User: A glutamate sits among the largely hydrophobic helices of a site on Thermovirga UPF0122 protein Tlie_1426. What does this surface want from a 69-residue minibinder?

The target is: MNRSDLEERTRVDRLFDVYGALLTEKQRIAFQMHQDEDLSLAESAELLNMTRQGVHDLYNRAKARLVKLENLLGFADIEQRYNDCLVKLMEICKESRVDLPEDLVLEIKKLTGLEIEEEEE

The starting binder is: PPPRTPAELIAEVALIDLAELYRRKLRAAGVDDEGTERAVRNFKERAQRWARERGLDVDLEAFEEAVLN

In silico complex, binder last:
């Protein structure tokens, strides 16, 4: 498997993590069995009581639906951007021993409705 | 219970805000209530695991419940 195929498989696996809850049960099963290196297409067909072509078609429909959902919703892209930003913020807080500014604390209270302990000095 | 760190508060706010964005976008795309809540629950579980791997002691369900009340 070349680098491009590995990158595509990794991307499709991430889409399944994000959108798998929106697939049908058969689509989820077919996708998981196809991506499992321990199961061949023949073994998957036996477990699903389907033809080999039927499992392959179901997997391709599941993959196409994942791609269509990402084109429509963009959740995987948004999650990646959020995670990258949060990692950078956490590194800054760790290195600088930063307390939250008072105006940020007030904004969090407004957004969440939670009471937050006031900072001392 | 241990006090929340600034990083934990930031993560909880950001991740719950993202969960609400997902809910709105799924509903706008015509996903029914059951599918929407299933997908949002999946997101919160993945986000909780993501945070735990980074040493953040967050509880997204508790935070979301507190926001509602």
């Amino acid at each position: 498997m070349n680098r491009s195929d590995l990158e595509e498989r990794t991307r499709v696996d991430r889409l399944f993590d994000v959108y798998g809850a929106l697939l049908t049960e058969k689509q989820r099963i077919a996708f998981q069995m196809h991506q499992d290196e321990d199961l061949s297409l023949a073994e998957s067909a036996e477990l699903l009581n389907m033809t080999r072509q039927g499992v392959h078609d179901l997997y391709n429909r599941a993959k196409a639906r994942l791609v269509k959902l990402e084109n429509l919703l963009g959740f995987a892209d948004i999650e990646q951007r959020y995670n990258d930003c949060l990692v950078k913020l956490m590194e800054i807080c760790k290195e600088s021993r930063v307390d939250l500014p008072e105006d940020l604390v007030l904004e969090i209270k407004k957004l969440t409705g939670l009471e937050i302990e006031e900072e001392e000095e | 219970p241990p006090p929340r760190t600034p990083a934990e508060l930031i993560a909880e706010v950001a991740l719950i805000d993202l969960a609400e964005l997902y809910r709105r976008k799924l509903r706008a795309a015509g996903v029914d209530d059951e599918g929407t809540e299933r997908a949002v629950r999946n997101f919160k579980e993945r986000a909780q695991r993501w945070a735990r791997e980074r040493g953040l002691d967050v509880d997204l369900e508790a935070f979301e419940e507190a926001v509602l009340n």

Expert: That glutamate is target E79, near F75 and Y82, and the binder's first two helices make most of the contacts. All structures and binding outcomes here are predictions from a modeled interface, not measurements.

User: Binder R46, in helix 2, forms a salt bridge with target E79, lies against D17 and V18, and hydrogen-bonds to the D17 backbone. With R46->A, does the binder become less sticky?

Expert: Yes, it is predicted to be far less sticky, and no reliable bound arrangement emerges. Alanine has neither arginine's reach nor its charge, so the mutation probably removes an anchor. The starting design remains the running best, on which each variant is built.

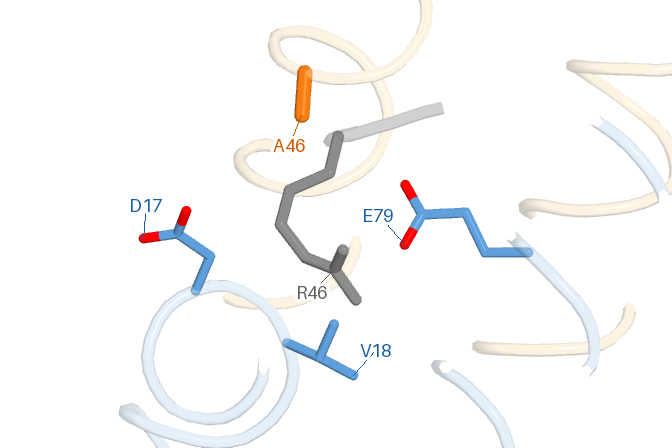
R46->A beside target D17, V18 and E79, with the old side chain gray, the new one orange and target residues blue. Here and below, any dashes link polar atoms that lie close in one sampled model; the description keeps to bonds found in a majority of the models.

User: Binder L18, in helix 1, rests on target Y82. Is L18->I affinity-enhancing, affinity-reducing or neutral?

Expert: Affinity-reducing in the prediction, so leucine stays. The variant's placement is uncertain, but isoleucine branches closer to the backbone and may fit the aromatic ring less well.

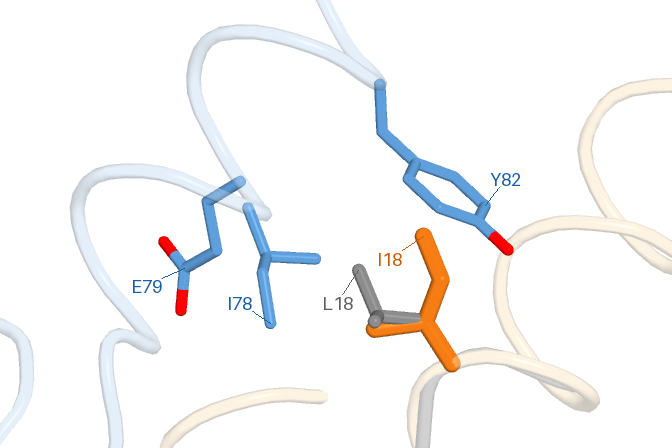
L18->I laid onto the earlier pose, with target I78, E79 and Y82.

User: The binder's own D17, in helix 1, only grazes target Y82. Should I prioritize D17->E?

Expert: There is no particular reason to; predicted binding is about unchanged, and the mutation is left out. Glutamate keeps the negative charge and finds no lasting partner on the target.

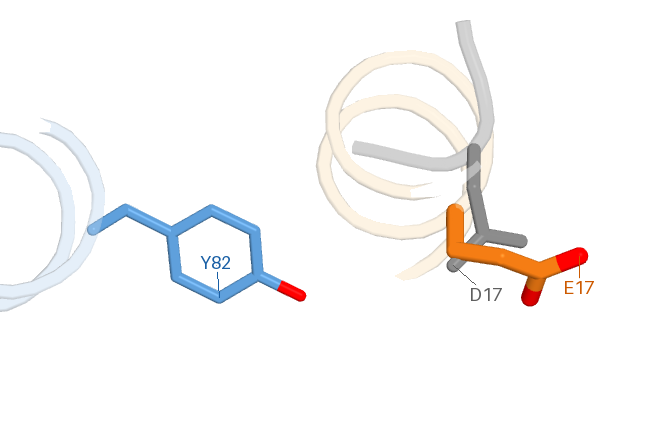
Binder D17->E near target Y82.

User: With D17->N at that same peripheral position, does the binder become less sticky?

Expert: No, it is predicted to become stickier, and this is the new running best. The asparagine makes no consistent target contact, although binder W50 gains a hydrogen bond to target N83. Since glutamate makes little difference, removing the charge may be what helps, but the local contacts do not explain the gain.

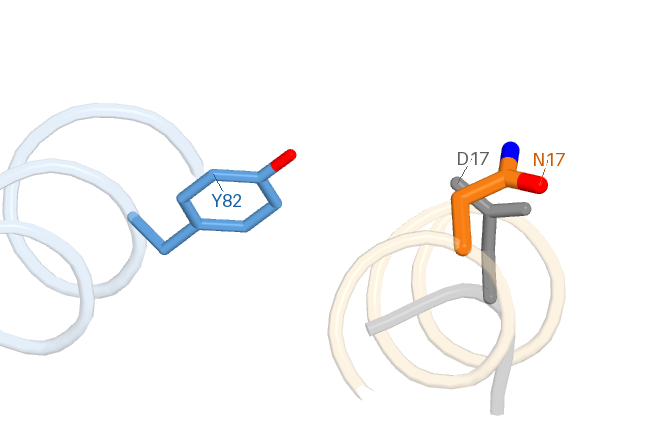
Binder D17->N near target Y82.

User: Binder W50, in helix 2, makes that hydrogen bond and covers target N83, L86 and M90. How would you classify W50->Y?

Expert: Affinity-reducing, as modeled, so tryptophan stays. Tyrosine still meets target N83 and L86 but loses M90 and the hydrogen bond. Binder A14 also leaves target L86, while binder L15 picks up Y82. The smaller ring probably spans this patch less fully.

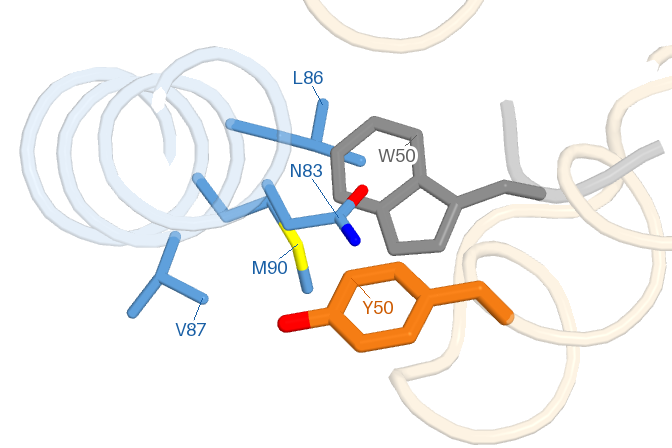
W50->Y with target N83, L86, V87 and M90.

User: Binder Y22, in helix 1, touches target F75 and E79, hydrogen-bonding to E79 and the F75 backbone. Should I prioritize Y22->F?

Expert: Yes, predicted binding rises, and it joins D17->N in the running best. Without the hydroxyl, both hydrogen bonds go, and the ring sits against target Y19 and F75. Neighbors adjust too: binder L18 gains target F75 as binder K25 and L26 lose it, and binder A14 gains a backbone hydrogen bond to target Y82 while W50 loses its bond to N83. This aromatic patch may simply suit a nonpolar ring better.

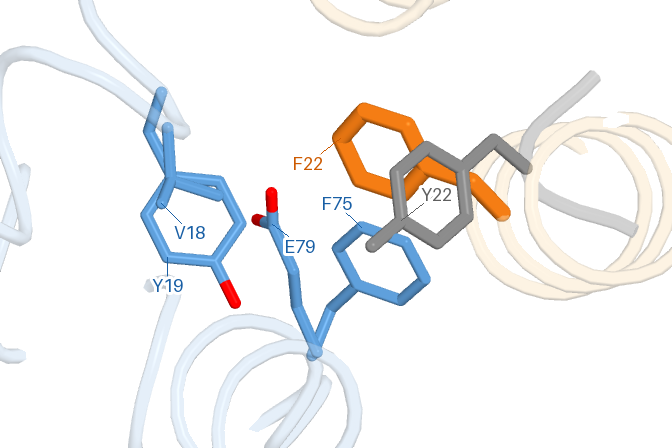
Y22->F with target V18, Y19, F75 and E79.

User: Binder F43, in helix 2, lies against target F75 and E79. Does F43->V make the binder less sticky?

Expert: Yes, far less sticky by prediction, and it is dropped. Valine keeps target F75 but loses E79, probably because it is too short. Binder R46 also trades its hydrogen bond to the target D17 backbone for a salt bridge with that residue.

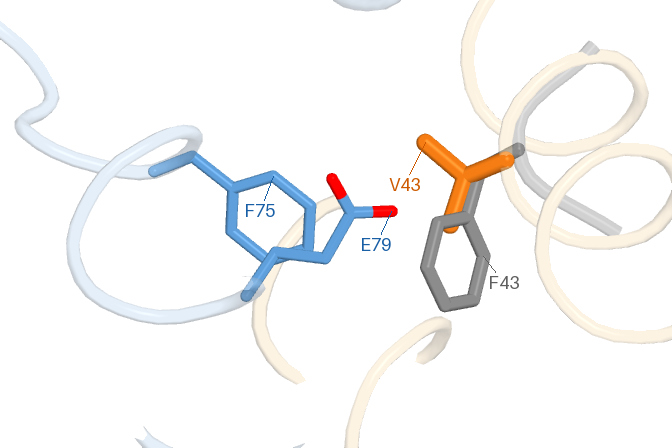
F43->V with target F75 and E79.

User: In the running best, binder R46 still spans target D17, V18 and E79. Classify R46->Q for me.

Expert: Strongly affinity-reducing in the model, so arginine stays. Glutamine preserves the packing and backbone hydrogen bond at target D17 but loses V18 and the E79 salt bridge. Holding D17 alone appears insufficient.

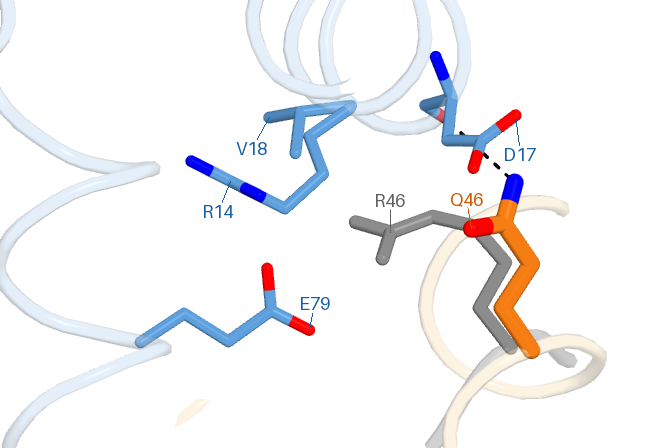
R46->Q with target R14, D17, V18 and E79.

User: Should I prioritize R46->I, which puts a hydrophobic side chain in place of that salt-bridging arginine?

Expert: No, deprioritize it; predicted binding falls sharply. The binder shifts, and isoleucine touches target D17, V18 and I78 with no polar bonds. Alanine, glutamine and isoleucine all lack a long, positively charged side chain, which suggests that pairing with target E79 matters.

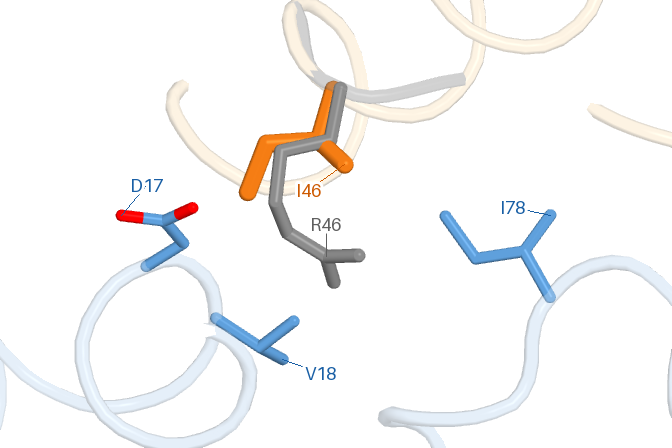
R46->I with target D17, V18 and I78, the old binder laid onto the new pose.

User: Binder P3, in the opening loop, contacts target E115, I116 and E117. Is the P3->M variant less sticky?

Expert: No, it is predicted to be about equally sticky, and proline stays. Methionine retains target E115 and E117. Elsewhere, binder I10 gains target L100 while binder W50 loses M90, changes that may roughly cancel.

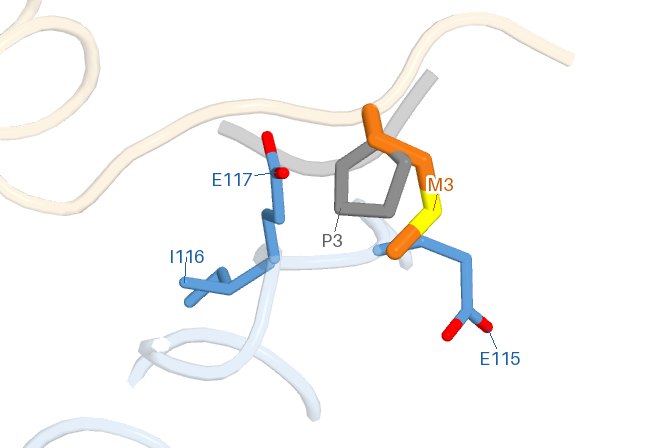
P3->M with target E115, I116 and E117.

User: Binder A39, in helix 2, sits against target L22. Does A39->M enhance affinity, reduce it or leave it alone?

Expert: It greatly reduces predicted affinity and is discarded. No dependable complex emerges. A likely reason is that the helix approaches the target closely here, leaving room for a methyl group but not for methionine.

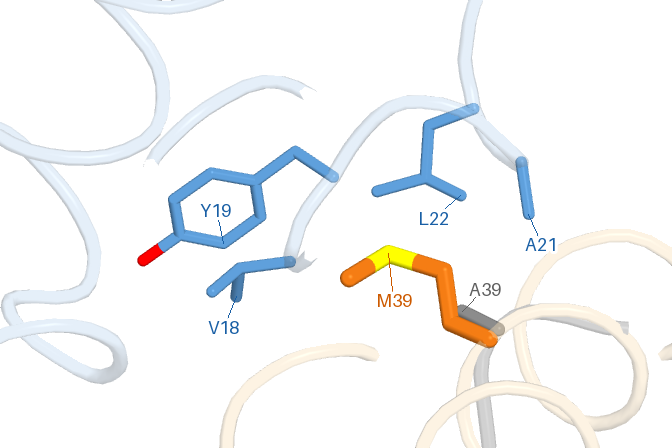
A39->M laid onto the earlier pose, with target V18, Y19, A21 and L22.

User: Binder L56, in the loop after helix 2, touches target M90. Should L56->D be high on my list to make?

Expert: No, computed binding falls steeply, so leucine stays. The model cannot place this variant with confidence. Aspartate is costly to pull out of water and is probably a poor partner for a nonpolar methionine.

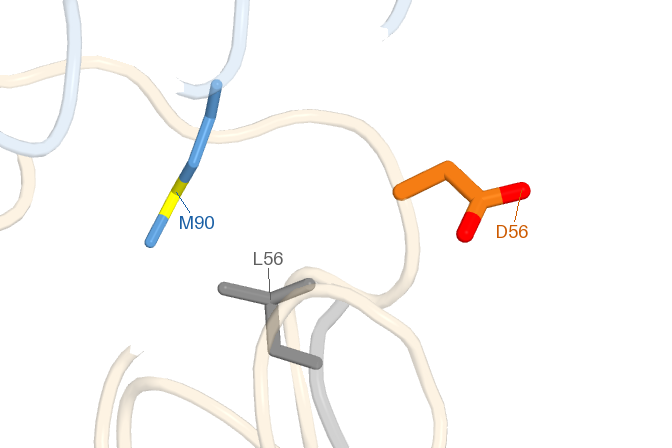
L56->D laid onto the earlier pose, with target M90.

User: Binder R54, in helix 2, just brushes target V87. Does the binder lose stickiness with R54->A?

Expert: Yes, it is predicted to be less sticky, so arginine is kept. Alanine has no persistent target contact, but so faint an original contact does not readily explain the loss.

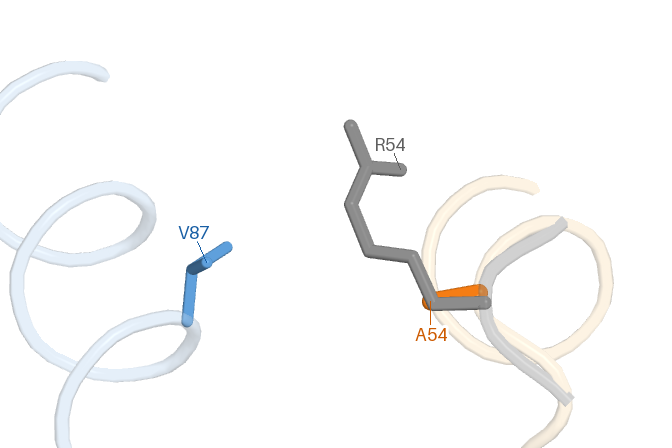
R54->A near target V87.

User: Binder F63, in helix 3, leans on target L114. Which class does F63->E fall into?

Expert: Neutral for predicted affinity, and it is not carried forward. Glutamate does not engage the target, and the binder shifts: its P3 and R4 lose contacts with target L114, E115 and E117, while its L21 gains target I78. Contact with that target loop seems dispensable.

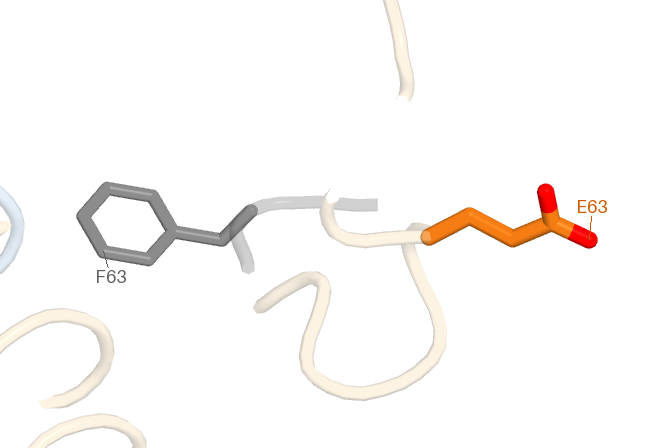
F63->E with the old binder laid onto the new pose and no target residue close enough to draw.

User: Binder A11, in helix 1, scarcely reaches target L86. Is A11->I worth prioritizing?

Expert: Not particularly; expected binding is about the same, and alanine stays. Isoleucine meets target L86 and M90, so there seems to be room here, but the added packing brings no clear benefit.

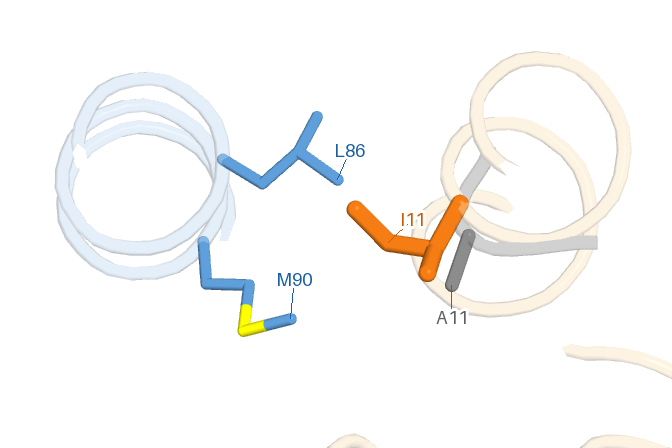
A11->I with target L86 and M90.

User: Binder F43 still rests on target F75 and E79. With F43->Q, does the binder become less sticky?

Expert: No, it is predicted to become stickier, making this the running best. Glutamine keeps the contact with target F75 and hydrogen-bonds to E79, while binder P3 and R4 lose contacts with the target loop. It plausibly offers both the reach that valine lacks and the hydrogen-bond donor that phenylalanine lacks.

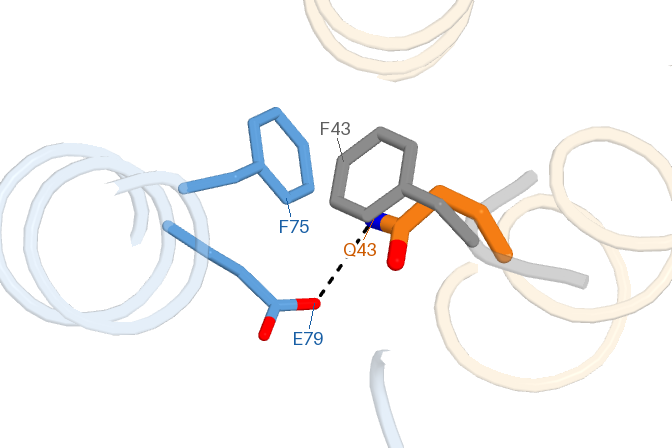
F43->Q with target F75 and E79.

User: Binder A66, in helix 3, now has no stable contact with the target. How do you classify A66->V?

Expert: Neutral, as predicted affinity hardly moves, and the running best stands. Valine makes no regular contact either, probably because this position now lies outside the interface.

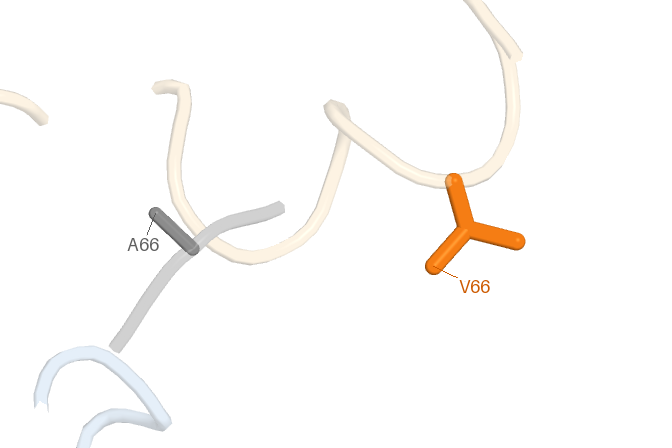
A66->V with the old binder laid onto the new pose and no target residue near enough to show.

User: Which design is best overall?

Expert: The one carrying D17->N + Y22->F + F43->Q. It is predicted to bind far better than the start, and its interface is modeled with confidence.

Its sequence is: PPPRTPAELIAEVALINLAELFRRKLRAAGVDDEGTERAVRNQKERAQRWARERGLDVDLEAFEEAVLN

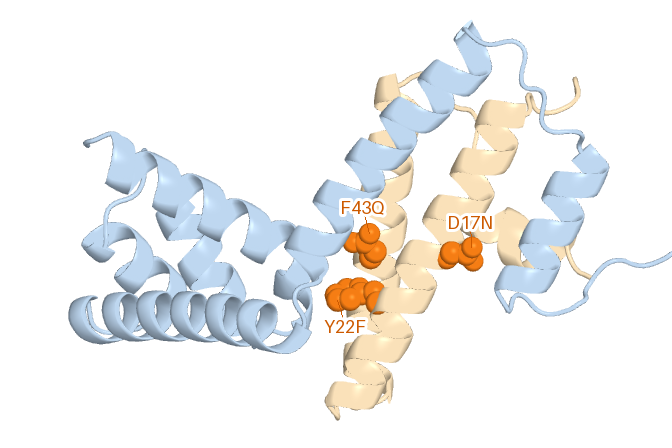
The final complex, with the target pale blue, the binder pale orange and D17->N + Y22->F + F43->Q as orange spheres.

User: So what does this target want from a binder?

Expert: The predictions favor polar partners for target E79, surrounded by well-fitted hydrophobic packing. Binder R46 supplies the salt bridge, and Q43 adds a hydrogen bond while touching target F75. Around them, the favored binder residues are phenylalanine at 22 against target Y19 and F75, leucine at 18 against F75 and Y82, and a small alanine at 39 against L22. The patch around target L86 and M90 suits the binder's broad W50 and nonpolar L56. At the binder's margins, neutral N17 and the original R54 are favored, for less clear reasons.

The predictions argue against removing the charge at binder position 46, placing isoleucine at 18 or valine at 43, adding bulk at 39, shrinking the ring at 50, or putting an acid at 56. The mutations at binder positions 3, 11, 63 and 66 make little predicted difference.